Target, a bacterial transposase IS110-like N-terminal domain-containing protein: MHGKNYNKQIAKRQRVKRTTLVIGMDIGNEFNAMCLMNKDGEVLGKYSRIYNSRKGFNFFSKIIEAMKKKKGFKDVLIGMEPTGHYWRKIAYFGKDKGYEVRFVRTTALRHQRELDESSSAKSDIRDAVTIANITREGKYIDTVIEDGVFRQLRTLAHVWNGYRDTTQVQSMH

Starting design, an 82-residue minibinder: MSKKSKSEKLLYKFLREIADEVGEDSEDFEDFFSVGERKIKKAKSKEEKEFLEDVLKILKKLSPDFADASIFMREIRRVLNQ

Co-folded model of the target and the binder:
Amino acid sequence: MHGKNYNKQIAKRQRVKRTTLVIGMDIGNEFNAMCLMNKDGEVLGKYSRIYNSRKGFNFFSKIIEAMKKKKGFKDVLIGMEPTGHYWRKIAYFGKDKGYEVRFVRTTALRHQRELDESSSAKSDIRDAVTIANITREGKYIDTVIEDGVFRQLRTLAHVWNGYRDTTQVQSMH
Amino acid sequence: MSKKSKSEKLLYKFLREIADEVGEDSEDFEDFFSVGERKIKKAKSKEEKEFLEDVLKILKKLSPDFADASIFMREIRRVLNQ
Repeated sequence: MHGKNYNKQIAKRQRVKRTTLVIGMDIGNEFNAMCLMNKDGEVLGKYSRIYNSRKGFNFFSKIIEAMKKKKGFKDVLIGMEPTGHYWRKIAYFGKDKGYEVRFVRTTALRHQRELDESSSAKSDIRDAVTIANITREGKYIDTVIEDGVFRQLRTLAHVWNGYRDTTQVQSMH
Repeated sequence: MSKKSKSEKLLYKFLREIADEVGEDSEDFEDFFSVGERKIKKAKSKEEKEFLEDVLKILKKLSPDFADASIFMREIRRVLNQ
């Protein structure tokens, strides 16, 4: 039985608990659209536009922390599509606040839009809801945000280590 | 924890010393890079200086991915503890 991928999907779904605040973020140049959702897919509060600025990010965390207090959530799971460069600032800001940030494939978002074609919500709000739904169902990828950001530093240290180790002290990992 | 090479130890020492001098509450990248440049001038050898200059160049390329220097320094510390 080929159960490894199936069991990984079950585990990702089970990671989302009744105490998990799920967030869908539709990343944009000027602002990011945010949808808050519980495990069961209930949209919580009003949709928010989170501008790509310190004030916008502070507002973002205020909304999340207020909802955590109001509804008793214990952890936060944010889904977003990592296209372009605009996702990085809010993703690192969220990580710094202790929120879990995960990524949704473009293909998954496109597929879900086709299933939701009858929605009357505005486009940016609809995408945020769609991303939140994908996220609460555990349909995000395993890759975490730290991958690739410091890869250049690790590569430099590895190459430099090999050169220095070759000329001074033997060292290869 | 993995064993660190001499180069990794130098990288981590450099980053830790900058972050400690600048402090966790600094929001200004200019403070971070200015401290880094001062420490590079005090490097013990030409090879060490060149390595740290390459490190600083990479850090300058990465900094726009962060809202401010305090978040950047905290992320550096997280990476250092891996």

All structures and outcomes here come from computational prediction, and none has been measured.

## Variant 1: D54Q

D54Q, placed in the starting design, leaves predicted binding about where it was. D54, in binder helix 3, rests against target L156. The longer, neutral glutamine keeps that contact and reaches target W160, while binder I71 loses touch with target Y92. The negative charge seems dispensable here, and the parent sequence stays as it is.

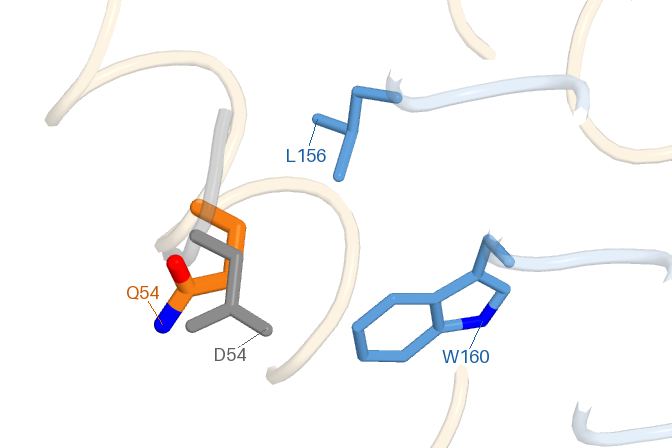
D54Q beside target L156 and W160, with the old side chain gray, the new one orange and target residues blue. The close-ups each come from a single predicted structure, whose polar contacts are dashed; some don't hold up in repeat predictions, and the text doesn't count them.

## Variant 2: R74M

My guess from the prediction is that R74M greatly weakens binding. R74, in binder helix 4, lies against target D96 and forms a salt bridge with it. Methionine is long but uncharged, and the variant cannot be placed reliably on the target. That carboxylate probably needs a polar partner. R74 stays.

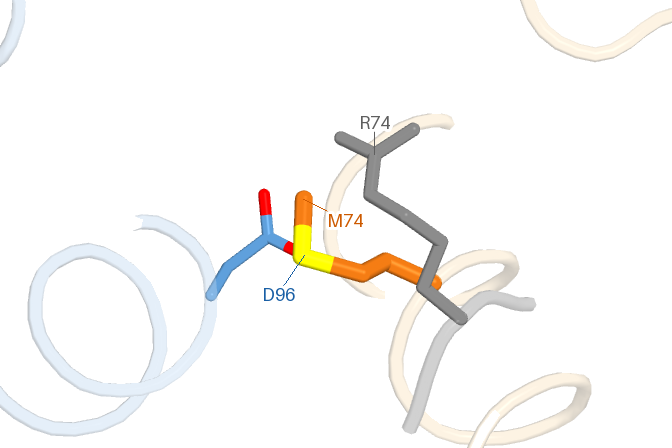
R74M near target D96, with the variant laid onto the parent's pose.

## Variant 3: E8W

The predicted binding outlook for E8W is positive. E8, in binder helix 1, only grazes target A157, whereas tryptophan settles against it. Alanine's small side chain leaves room on the target helix, and a broad ring plausibly covers that nonpolar surface better than a carboxylate can. E8W joins the parent sequence.

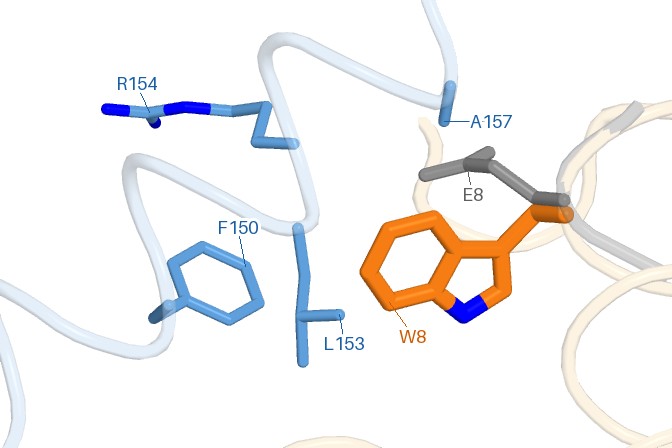
E8W with target F150, L153, R154 and A157.

## Variant 4: D65Y

Predicted affinity after D65Y is sharply reduced. D65, in binder helix 3, contacts target R88 and Y92, forms a salt bridge with R88 and makes a backbone hydrogen bond with target K89. Tyrosine removes the charge and adds bulk, but the variant has no dependable bound model to show whether either is responsible. The edit is not kept in this parent sequence.

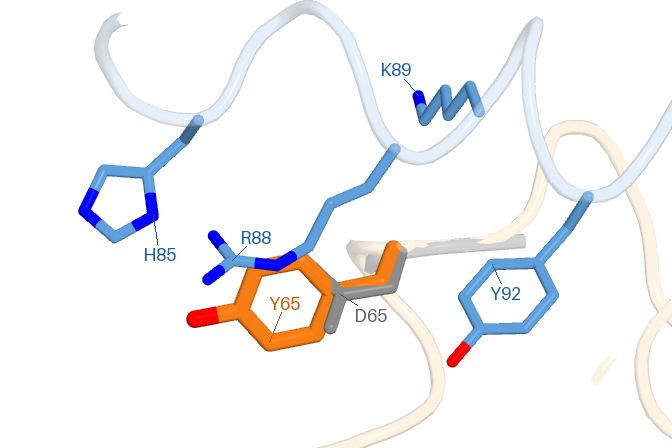
D65Y near target H85, R88, K89 and Y92, with the variant laid onto the parent's pose.

## Variant 5: D68S

In silico, D68S should lower affinity considerably. D68, in the binder loop before helix 4, forms a salt bridge with target R54. Serine is shorter and neutral, and with it the binder's placement becomes uncertain. The charge pair may anchor this loop, so D68 stays.

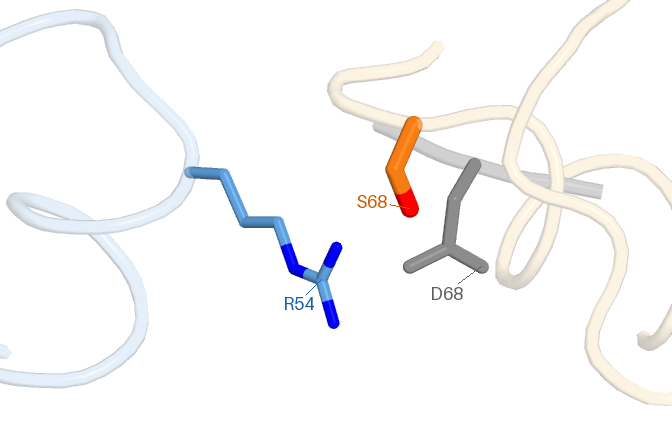
D68S with target R54.

## Variant 6: E48D

With E48D in place, the binder is predicted to fall far short of the parent sequence. The edit keeps the charge and shortens a side chain in binder helix 3. Neither residue touches the target consistently, so the contacts do not explain the loss. Aspartate's lower helix propensity is one possible cause. E48 is retained.

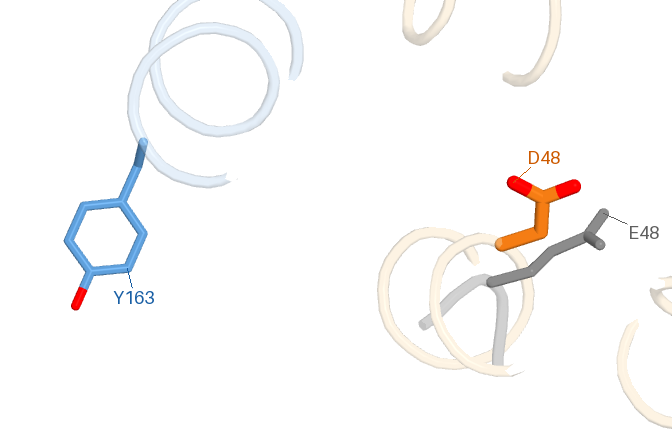
E48D with target Y163.

## Variant 7: F66V

F66V shifts predicted binding strongly for the worse. F66, in the binder loop after helix 3, lies against target Y92. With valine, the model finds no convincing bound arrangement. A short, branched side chain probably cannot replace the contact between aromatic rings, even though it is hydrophobic. F66 stays.

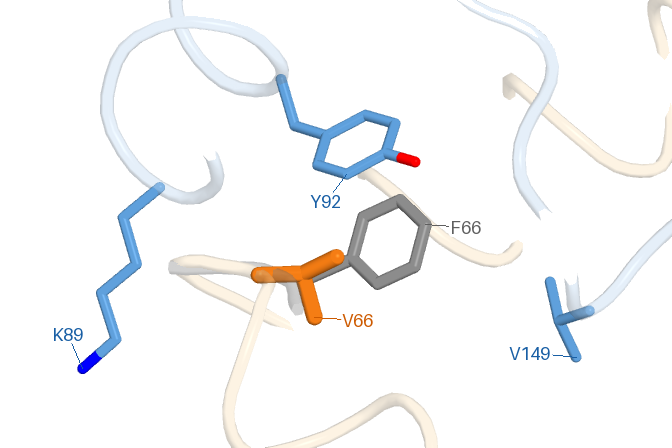
F66V with target K89, Y92 and V149.

## Variant 8: R78D

I expect from the modelling that R78D weakens binding severely. R78, in binder helix 4, forms a salt bridge with target E146, although it also sits near the like charge of target K95. Aspartate might suit the lysine, but it is shorter and would repel E146, which may be why the variant has no trustworthy pose. R78 is kept.

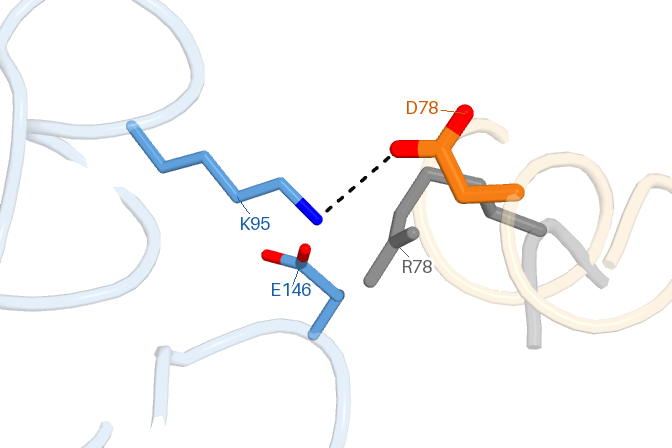
R78D with target K95 and E146.

## Variant 9: E27L

For E27L, the computed binding outlook is neutral. E27, in a binder loop, touches target R54 and forms a salt bridge with it. Leucine keeps the contact but gives up the charge pair. Target R54 thus seems to depend much less on binder E27 than on binder D68. The parent sequence keeps E27.

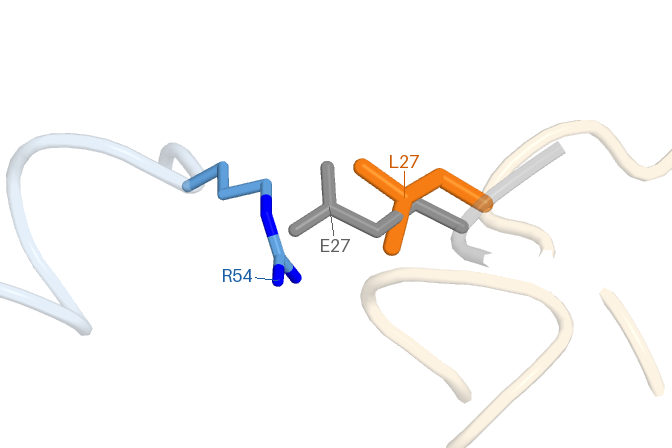
E27L with target R54.

## Variant 10: L11M/D54Q/A67V

Modelled affinity after L11M/D54Q/A67V is improved. In binder helix 1, L11 only brushes target L153, while the longer, flexible methionine lies across target L153, L156 and A157. In the loop before helix 4, valine keeps alanine's contact with target F57 and adds target R54. In helix 3, Q54 lightly touches target W160 as well as L156. Binder E47 also gains a salt bridge with target R164.

Fuller nonpolar packing is a reasonable explanation. D54Q alone made little difference earlier, but no variant isolates the other two edits, so the gain belongs to the set. All three enter the parent sequence.

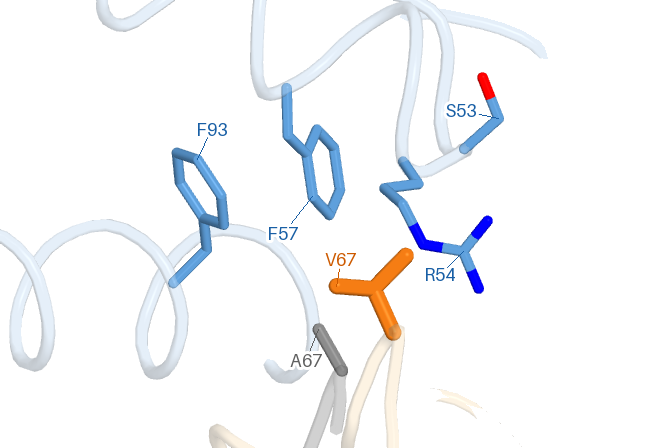
A67V with target S53, R54, F57 and F93.

## Variant 11: I76M

In silico, I76M should lower affinity. I76, in binder helix 4, sits against target F150 and L153, and methionine keeps only F150. Binder M11 also loses target L156 and A157, and binder S7 loses target W160. Binder F51, F66 and I71 gain contacts, apparently without compensating. Isoleucine's branched shape may fit this patch better, and it stays.

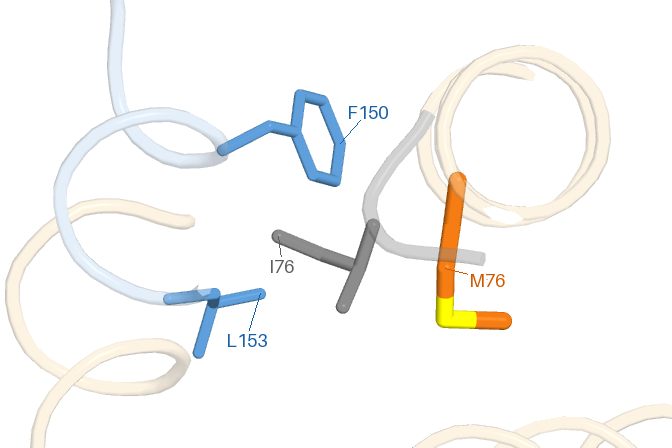
I76M with target F150 and L153.

## Variant 12: L62F/D65M/F66S

With L62F/D65M/F66S in place, the modelled binder appears to underperform the parent sequence badly. In binder helix 3, L62 contacts target V149 and F150, and D65 contacts target R88 and Y92. In the following loop, F66 meets target Y92 and F150. The edits enlarge the first, neutralize the second and strip the ring from the third, leaving no reliable pose. Losing F66 is a suspect, given F66V, but the effects cannot be separated. None is kept.

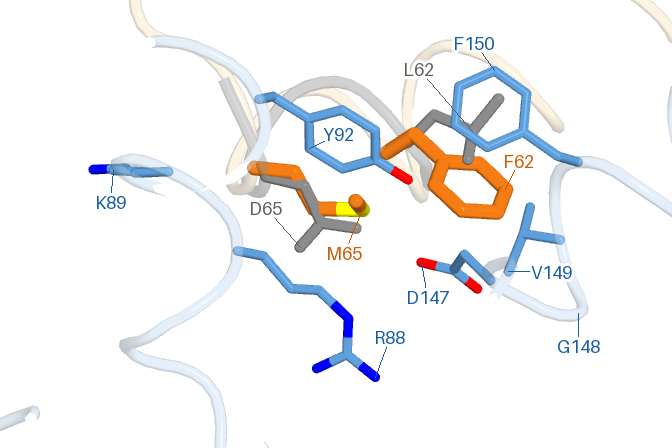
L62F and D65M near target R88, K89, Y92 and D147 through F150, with the variant laid onto the parent's pose.

## Variant 13: R74N

R74N shifts predicted binding unfavorably. In binder helix 4, asparagine still touches target D96, but a hydrogen bond replaces the salt bridge. Binder E47 also loses its pairing with target R164. Together with R74M, this suggests that a neutral polar group only partly substitutes for a positive charge. R74 stays.

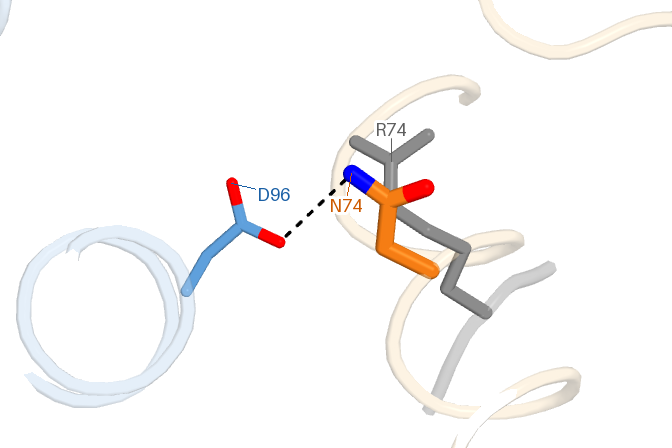
R74N with target D96.

## Variant 14: F66N

Going by the prediction, my guess is that F66N weakens binding greatly. In the current parent sequence, this loop phenylalanine touches both target Y92 and F150. Small, polar asparagine leaves the binding mode unresolved. Since valine also fares poorly, the site probably calls for a large nonpolar or aromatic surface. F66 is retained.

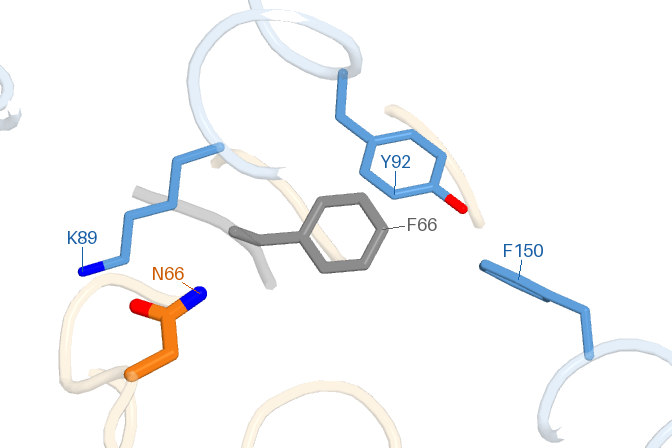
F66N near target K89, Y92 and F150, with the variant laid onto the parent's pose.

## Variant 15: S5N/I71L/Q82F

The predicted outlook for S5N/I71L/Q82F is strongly negative. Near the binder's N-terminus, position 5 only skims target A157 with either residue. In helix 4, leucine keeps isoleucine's contacts with target F93 and D96 and adds target Y92. At the C-terminus, Q82 hydrogen-bonds to target R154, whereas phenylalanine finds no lasting partner. Binder S7 gains a hydrogen bond to target N161.

The lost bond to R154 may contribute, but the contacts hardly account for so large a drop, and no single edit can be blamed. All three are dropped.

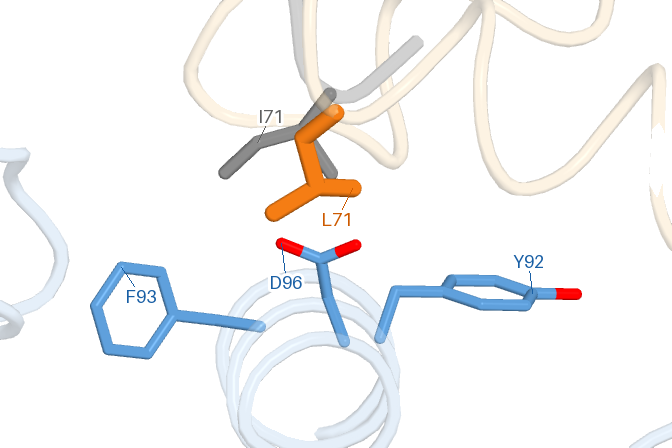
I71L with target Y92, F93 and D96.

## Variant 16: D65Y

Predicted affinity after D65Y, now made in a parent sequence carrying L11M/D54Q/A67V, is improved. In binder helix 3, D65 forms a salt bridge with target R88 but also lies near the like charge of target D147. Tyrosine keeps the contacts with target R88 and Y92, reaches target F150 and makes a backbone hydrogen bond with target K89. The salt bridge goes, as does that between binder E47 and target R164.

Added aromatic packing and relief of repulsion may outweigh those losses here. The same edit fared far worse in variant 4, so any benefit seems to depend on the surrounding sequence, and the contacts do not establish why. D65Y is carried forward.

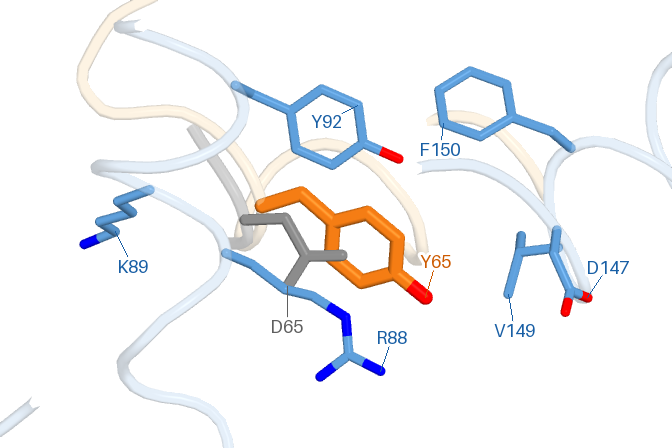
D65Y with target R88, K89, Y92, D147, V149 and F150.

## What the predictions favor

The best design carries E8W/L11M/D54Q/D65Y/A67V. It has a confidently modelled interface and is predicted to bind far better than the starting design.

Its sequence: MSKKSKSWKLMYKFLREIADEVGEDSEDFEDFFSVGERKIKKAKSKEEKEFLEQVLKILKKLSPYFVDASIFMREIRRVLNQ

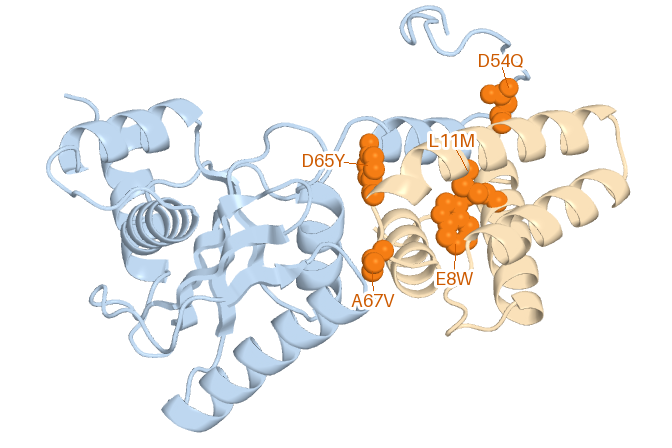
The whole final complex, with the target pale blue, the binder pale orange and side chains that differ from the start as orange spheres.

The predictions favor broad nonpolar coverage of the target helix running from V149 to A157. Binder W8 and M11 cover its A157 end, with F51, I58 and L62 along it and a branched I76 against target F150 and L153. Target Y92 and F150 appear to want an aromatic partner at binder position 66. Tyrosine at binder position 65 extends that cluster, but is favored only alongside L11M/D54Q/A67V, a set that also puts valine against target F57.

Around this core, the predictions favor an acidic binder D68 for target R54, a basic binder R74 for target D96, and arginine at binder position 78. Binder positions 27 and 54 tolerate the neutral replacements tried. They argue against shrinking F66, neutralizing D68 or R74, reversing the charge of R78, putting methionine at 76, or shortening E48, even though that residue has no steady partner on the target.